# Nanobody replacements against a DUF2795 domain-containing protein

Target, a DUF2795 domain-containing protein (possibly one domain of it): MSWCKVSSLSASVAKAFEGFPYPATKRRVLSRTRRIVVEGWKVGHFLKHALAKERYFGLREIMETLRVGLKGGGNGFSTGSPS

Starting nanobody, numbered sequentially rather than by an antibody scheme: QVQLQESGGGLVQAGGSLRLSCAASGSISSEPLWTWYRQAPGKQREWVATMNEDGDTSYASSVEGRFTLSRDNAKNTVYLQMNSLKPEDTAVYYCNLIQRGRFYWGQGTQVTVSS

In silico complex, binder last:
């Protein structure tokens, strides 16, 4: 499932959450991501609208939100990081 | 629940302009996130522009200064005004809406810029 830019995005997000205490509220997750910008694309803005739960128990849930949201809607499109 | 319809694509000479539209049918929440992506043949999809509920916009560096994202809330429609078009802008342009943790995509509209 990954394009080059999706791999770079995944690495940036994973690094940002090193040592992050779980469980965490949506607000704390968003606060950790607010400075992650990949070639102009703001991860925190995306996650603010895409995170559906109020609590998160691990990085996998956050990464799954990124992966699902960046795929094309139902047409099987593989999506990558913005630009 | 929400369906998106892109329109406004076509063939244009380099230096020209096009305005893409993305009209939503269904309910738009008070906190929508609108995004345009594009995909050229043989290339990965790339982000173009995003607008949040407050009208704050951001653009990929390759289009900043040439493209403008705007909206008409009465019509539940966002627009991508594309000026100073280059052959490198040739792609299928996709509209995306995120609201309340749900993702909606349009079918795409083809933009072709000839030199």
């Amino acid at each position: 499932m990954s394009w080059c830019k999706v791999s770079s995005l995944s690495a940036s997000v994973a690094k940002a959450f090193e040592g992050f205490p779980y469980p965490a509220t949506k607000r704390r997750v968003l606060s950790r991501t607010r400075r992650i910008v990949v070639e102009g694309w703001k991860v925190g803005h995306f996650l603010k609208h895409a995170l559906a739960k109020e609590r998160y128990f691990g990085l996998r849930e956050i990464m799954e939100t990124l992966r699902v949201g960046l795929k094309g809607g139902g047409n099987g499109f593989s999506t990558g990081s913005p630009s | 629940q929400v369906q998106l319809q892109e329109s406004g694509g076509g063939l244009v000479q380099a230096g020209g302009s096009l305005r893409l539209s993305c009209a939503a049918s269904g309910s738009i929440s008070s906190e929508p996130l609108w995004t345009w992506y594009r995909q050229a043949p043989g290339k990965q999809r790339e982000w173009v522009a995003t607008m949040n509920e407050d009208g704050d916009t951001s653009y990929a560096s390759s289009v900043e200064g040439r493209f403008t994202l705007s909206r008409d809330n009465a019509k539940n429609t966002v627009y991508l005004q594309m000026n100073s078009l280059k052959p490198e802008d040739t792609a299928v342009y996709y509209c995306n809406l995120i609201q309340r943790g749900r993702f909606y995509w349009g079918q795409g509209t083809q933009v072709t810029v000839s030199s």

All structures and binding changes here come from a computational model's assessment of predicted interfaces, not from measurement.

## Leu33→Phe + Glu53→Ser + Phe103→Leu

In the binder, CDR1 Leu33 rests on the target's His49, CDR2 Glu53 forms a salt bridge with Lys48 and a hydrogen bond to His49, and CDR3 Phe103 covers Phe46, Ala50 and Gly69. With the three replacements, interaction with the target is predicted to be disfavoured, and the starting design remains the parent (the best design so far). The variant cannot be placed reliably. Losing a charge pair and an aromatic ring could both matter, but their effects are not separated.

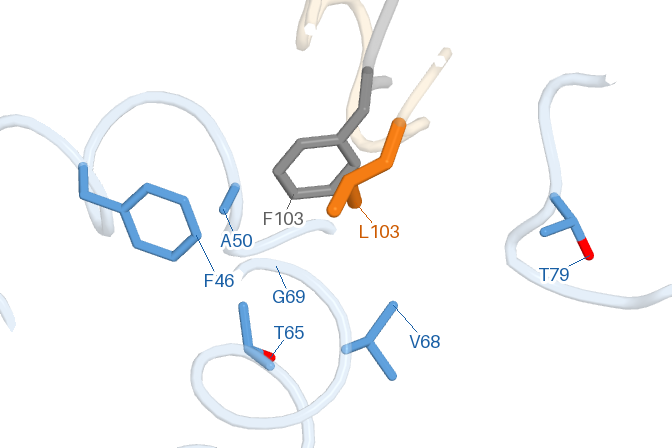
Phe103→Leu near the target's Phe46, Ala50 and Gly69, with the old side chain gray, the new one orange and target residues blue. Dashes in these pictures mark polar contacts in a single prediction; some don't hold up in repeat predictions, and the text doesn't count them.

## Leu33→Pro + Ile98→Val + Gln99→His

Leu33 lies against the target's His49, CDR3 Ile98 against Phe46, His49 and Ala50, and Gln99 only grazes His49. The variant's predicted affinity comes out about even with the parent's, and the parent stays. The binder sits in a different pose, with Pro33 and Val98 on the target's Trp41 and His99 making no lasting contact. The tie therefore says little about how these residues suit the original pose.

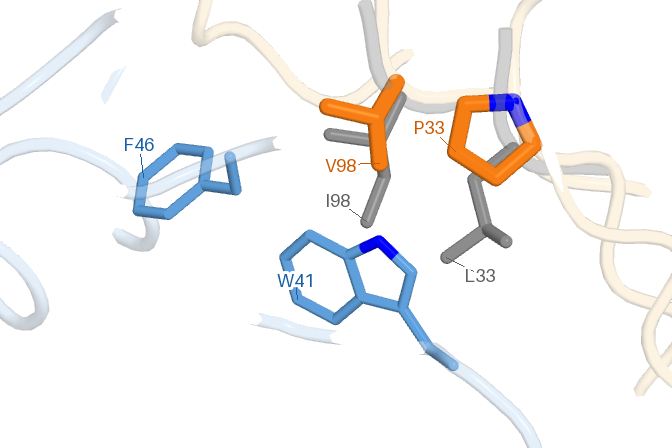
Ile98→Val and Leu33→Pro near the target's Trp41 and Phe46, with the old binder laid onto the new pose.

## Ser58→Tyr

Ser58, in CDR2, brushes the target's Gly40. Upon replacement with tyrosine, the modelled complex forms far less readily, and the change is dropped. No dependable pose emerges. A large ring may simply not fit beside this target loop.

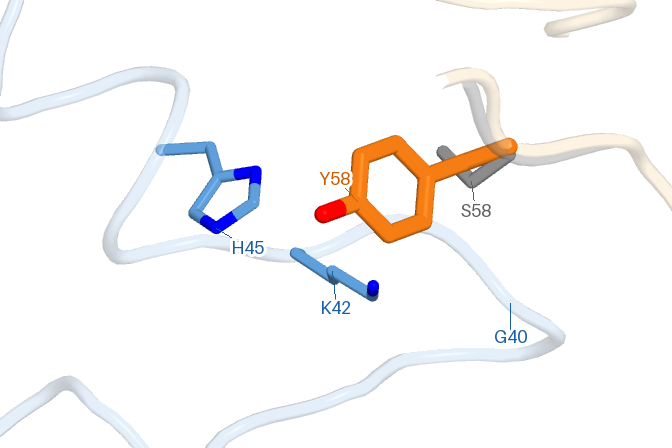
Ser58→Tyr near the target's Gly40, Lys42 and His45, with the variant laid onto the parent's pose.

## Gly101→Asn

Gly101, in CDR3, makes a backbone-to-backbone hydrogen bond with the target's His49. The asparagine variant is predicted to bind much more weakly than the parent, which is retained. Its position on the target is uncertain. Where two backbones approach this closely, an amide side chain may be too bulky or too polar.

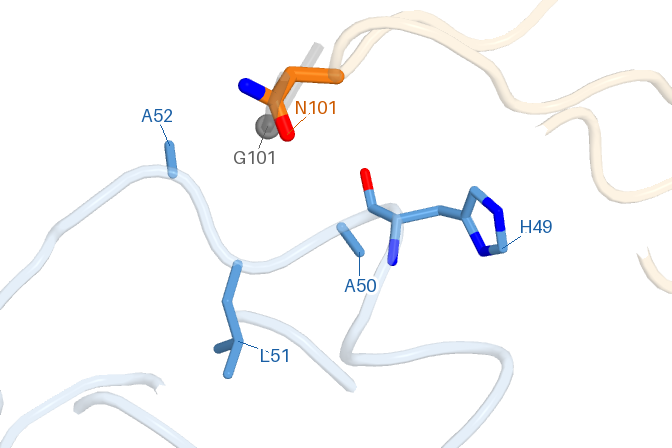
Gly101→Asn beside the target's His49, Ala50, Leu51 and Ala52.

## Gly101→Ser

Serine puts a smaller polar side chain at the same backbone link to the target's His49. If the binder acquires it, the complex is expected to be far less stable, so glycine stays. Again the model finds no convincing placement. Even a hydroxymethyl group may crowd the site or lack a hydrogen-bond partner there.

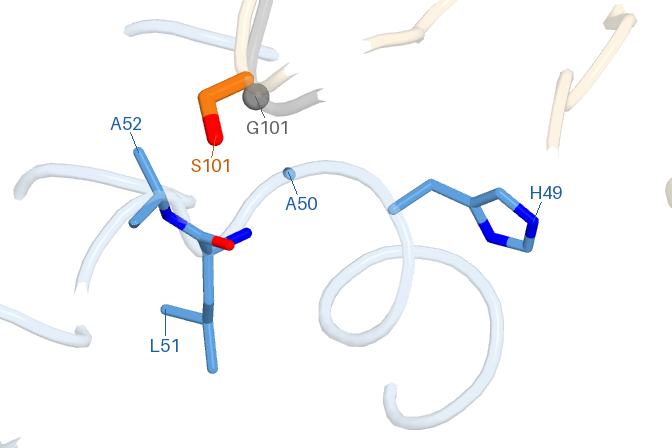
Gly101→Ser near the target's His49 to Ala52, with the variant laid onto the parent's pose.

## Pro32→Leu

Pro32, in CDR1, has only a glancing contact with the target's His49. Leucine here raises predicted affinity, and the variant becomes the parent. Leu32 touches His49 just as lightly, so the contacts do not explain the gain. Removing proline's backbone constraint might help CDR1 settle.

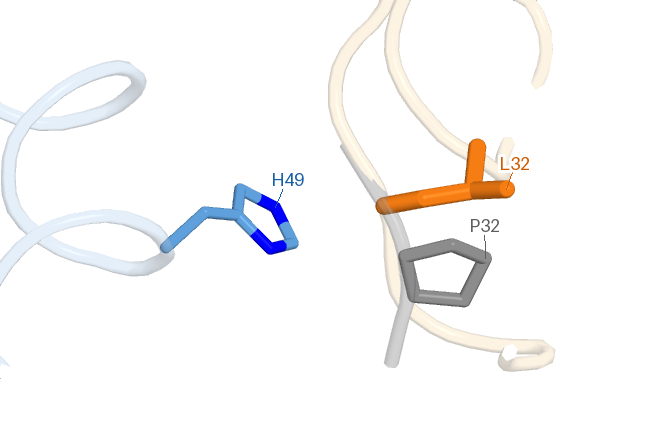
Pro32→Leu beside the target's His49.

## Glu31→Lys

The neighbouring Glu31 also skims the target's His49. With its charge reversed, interaction with the target is predicted to be essentially unaffected, and the parent keeps glutamate. Lys31 is equally peripheral, which may be why the charge matters little.

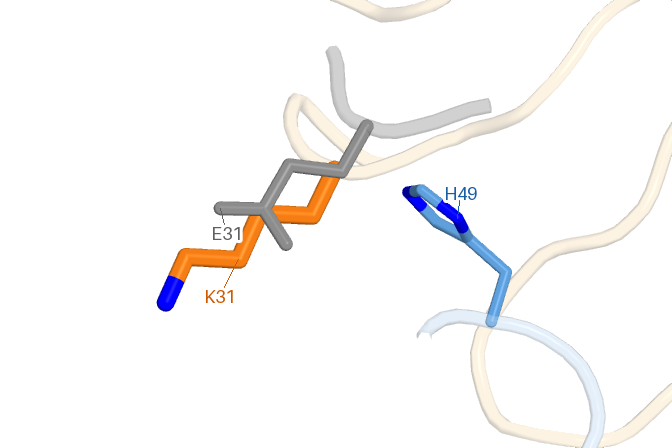
Glu31→Lys beside the target's His49.

## Gly101→Val

Valine adds a branched, nonpolar side chain where Gly101 bonds to the backbone of the target's His49. Its computed affinity comes out far behind the parent's, and it is discarded. No trustworthy pose is found. Since valine is nonpolar, bulk or branching next to the backbone is a likelier cause than polarity.

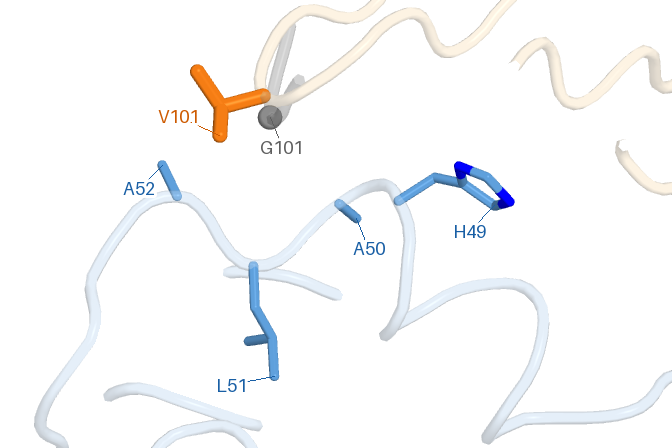
Gly101→Val near the target's His49 to Ala52, with the variant laid onto the parent's pose.

## Leu32→Phe + Phe103→Arg + Tyr104→Ser

Leu32 grazes the target's His49, Phe103 sits on Phe46, Ala50 and Gly69, and CDR3 Tyr104 has no consistent target contact. Upon these replacements, the modelled complex forms less readily, and the parent is unchanged.

The pose shifts. Phe32 hydrogen-bonds through its backbone to the target's His49, Arg103 bonds to the backbone of Gly73, and Ser104 stays out of contact. The binder's Leu33 also reaches the target's Phe46, while framework Tyr37 rests on Gly69 and bonds to its backbone. These additions may not repay the lost aromatic packing, though no single replacement can be blamed.

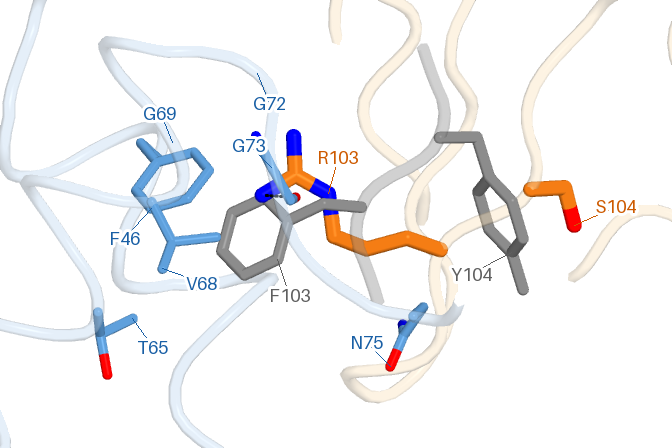
Phe103→Arg and Tyr104→Ser near the target's Phe46, Gly69 and Gly73.

## Asn52→His + Gly101→Phe + Arg102→Ser

CDR2 Asn52 lightly touches the target's His45, Gly101 holds the backbone bond to His49, and CDR3 Arg102 makes no persistent contact. The variant is predicted to bind far more weakly than the parent and is set aside. It has no well-defined pose. A ring at position 101 is the natural suspect given the earlier steps, but the other two replacements may contribute.

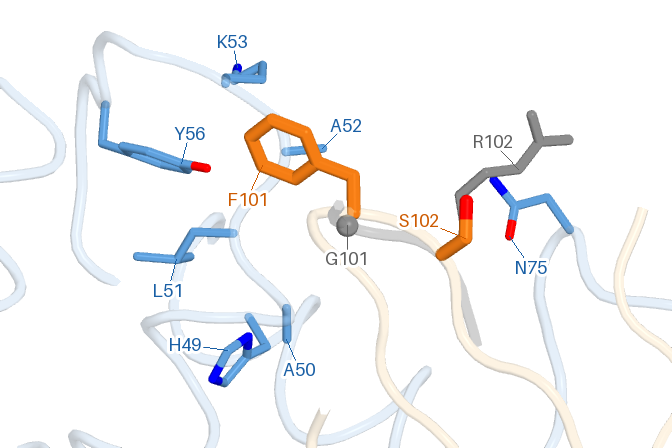
Gly101→Phe and Arg102→Ser near the target's His49 to Lys53, with the variant laid onto the parent's pose.

## Gly101→Ala

Alanine adds a single methyl group at the backbone link to the target's His49. With it, the complex is expected to be more stable, and this variant becomes the parent, carrying Leu32 and Ala101.

Ala101 keeps the hydrogen bond and also nestles against the target's Ala52. The pose shifts, bringing the binder's Leu33 onto the target's His45. The site seems to have room for a methyl, which adds nonpolar contact, but not for the larger or more polar groups of serine, asparagine, valine or phenylalanine.

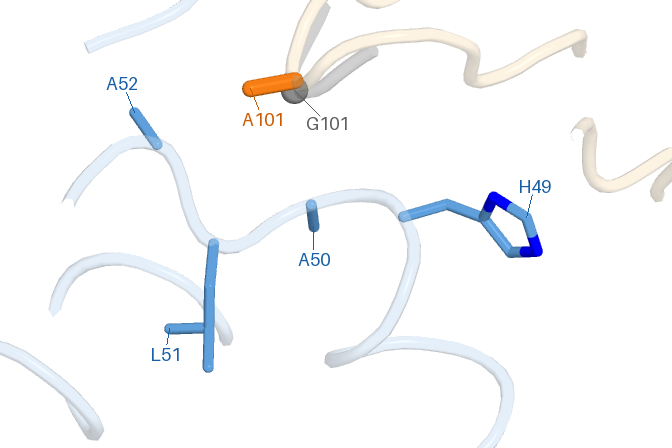
Gly101→Ala beside the target's His49, Ala50, Leu51 and Ala52.

## Glu53→Gln

Glu53 pairs with the target's Lys48 and hydrogen-bonds to His49. Glutamine, similar in shape but uncharged, sharply lowers predicted affinity and is not kept. Gln53 retains the bond to His49, but the salt bridge disappears and the pose moves. This points to the negative charge as the main contribution of position 53.

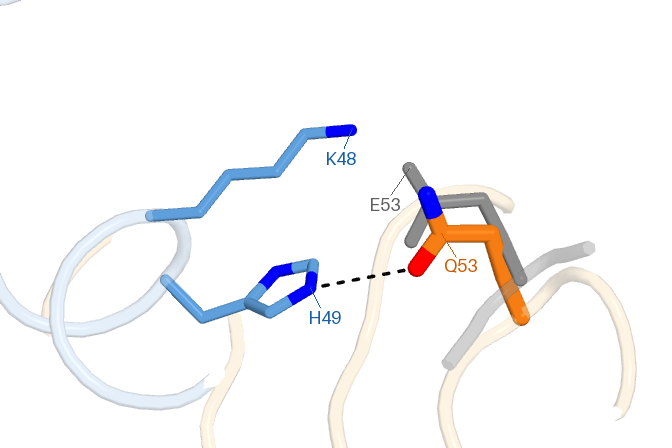
Glu53→Gln beside the target's Lys48 and His49.

## Leu32→Glu

Leu32 sits at the margin of the interface, just reaching the target's His49. With glutamate there, interaction is predicted to be disfavoured, so leucine stays. Glu32 makes the same faint contact, leaving the loss unexplained. An indirect effect on CDR1, perhaps from a second acid next to the binder's Glu31, is possible.

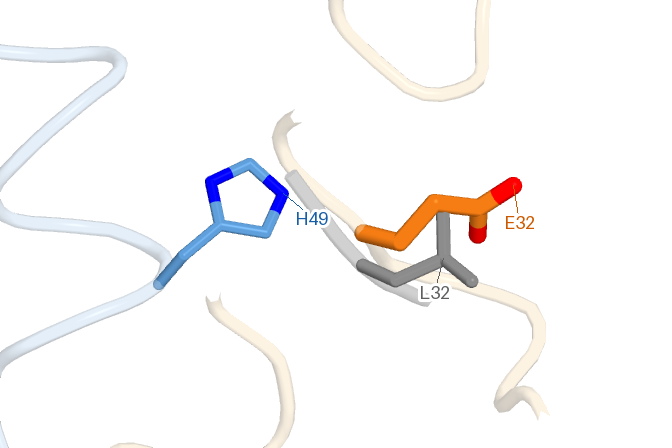
Leu32→Glu beside the target's His49.

## Glu53→Asp

Aspartate shortens the side chain that engages the target's Lys48 and His49 while keeping its charge. Predicted affinity comes out roughly level with the parent's, and Glu53 is retained.

Asp53 preserves the salt bridge and hydrogen bond and also leans on His49. The binder's Asn52 now meets the target's His45 and hydrogen-bonds to His49, and its Asp56 pairs with Lys42. Framework Arg45, however, loses its packing against the target's Gly73. Charge appears to matter more than length here, and the extra contacts bring no clear net gain.

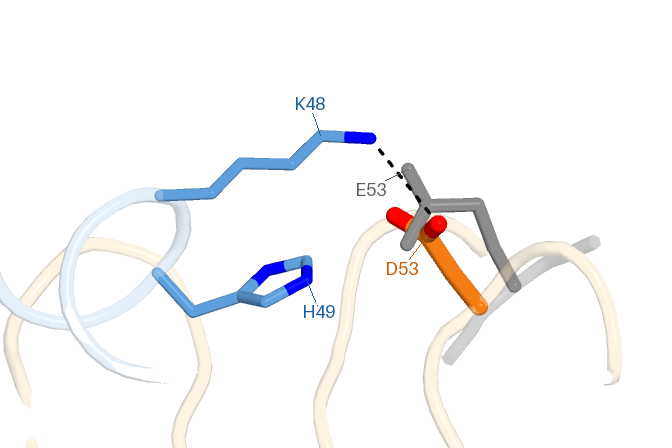
Glu53→Asp beside the target's Lys48 and His49.

## Ser58→Glu

In the current parent, Ser58 lies against the target's Lys42. Upon replacement with glutamate, the modelled complex forms much less readily, and serine stays. The variant cannot be positioned with any assurance, despite the complementary charge nearby. With tyrosine also faring badly, limited space is a plausible explanation.

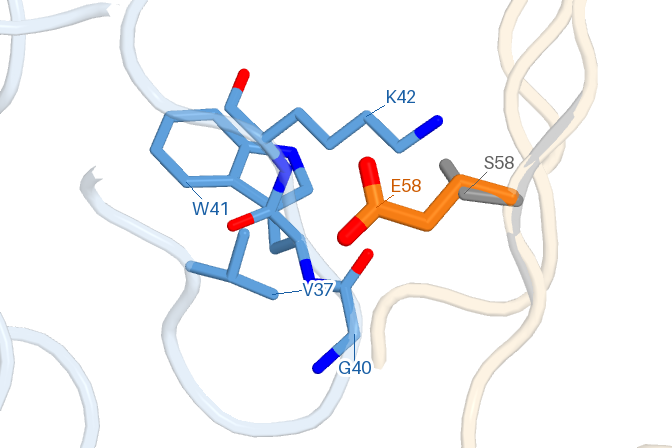
Ser58→Glu near the target's Gly40, Trp41 and Lys42, with the variant laid onto the parent's pose.

## Arg100→Gly

Arg100, in CDR3, makes only marginal contact with the target's His49. The glycine variant is predicted to bind far more weakly than the parent and is dropped. It yields no reliable pose, which so small a contact does not explain. Glycine may loosen the loop that presents Ala101 to the target.

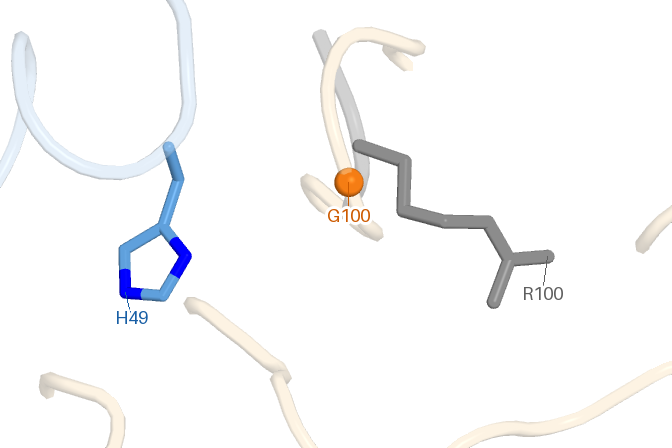
Arg100→Gly near the target's His49, with the variant laid onto the parent's pose.

## Glu31→Lys + Glu53→Asp + Thr57→Ile

Glu31 brushes the target's Lys48 and His49, Glu53 bonds to both, and CDR2 Thr57 grazes Lys42. With all three replacements, the complex is expected to be more stable, and the variant becomes the parent.

Lys31 only skims His49, Asp53 keeps the Lys48 salt bridge and rests on His49, and Ile57 has no regular target contact. As with Glu53→Asp alone, the binder's Asn52 gains contacts with the target's His45 and His49, and Asp56 pairs with Lys42. The first two replacements were each about neutral separately (Glu31→Lys on an earlier parent), and Thr57→Ile is untested alone, so the gain belongs to the combination.

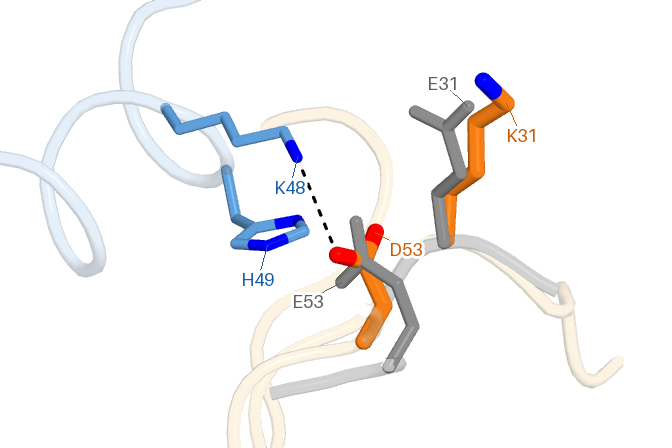
Glu53→Asp and Glu31→Lys beside the target's Lys48 and His49.

## The resulting design

The best design overall carries Glu31→Lys + Pro32→Leu + Glu53→Asp + Thr57→Ile + Gly101→Ala. It is predicted to bind far better than the starting nanobody, with moderate confidence in the modelled interface.

Sequence: QVQLQESGGGLVQAGGSLRLSCAASGSISSKLLWTWYRQAPGKQREWVATMNDDGDISYASSVEGRFTLSRDNAKNTVYLQMNSLKPEDTAVYYCNLIQRARFYWGQGTQVTVSS

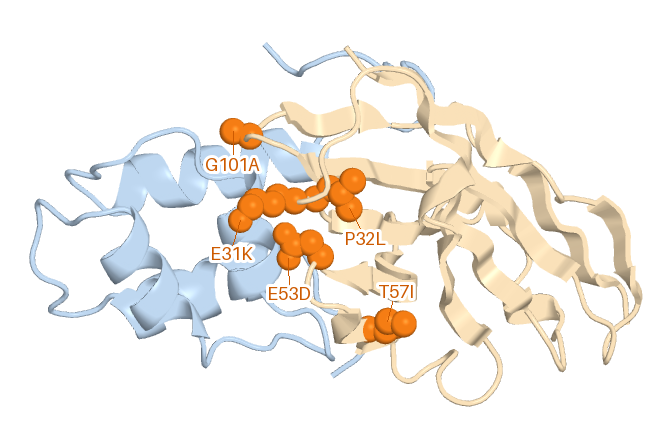
The whole final complex, with the target pale blue, the binder pale orange and side chains that differ from the start as orange spheres.

## What this target wants from a binder

The predictions favour a binder centred on the target's helix from His45 to Ala50. Nonpolar Leu33 covers His45 and His49, Ile98 covers Phe46, His49 and Ala50, and aromatic Phe103 spans Phe46, Ala50 and Gly69, although none of these is tested alone. Position 101 does best as alanine, bonding to the His49 backbone and touching the target's Ala52.

In CDR2, the predictions favour an acid, glutamate or aspartate, at position 53 opposite the target's Lys48. Asp56 adds a charge pair with Lys42, and Asn52 a hydrogen bond to His49. Framework residues, never varied here, line the edges: Trp47 on the target's Gly40 and Trp41, Tyr37 on Leu70, and Arg45 and Trp105 around Gly72 and Gly73. Leucine is preferred to proline or glutamate at binder position 32, for reasons the contacts do not reveal.

The predictions argue against anything larger than alanine at binder position 101, a neutral residue at 53, enlarging Ser58 to tyrosine or glutamate, and glycine at 100.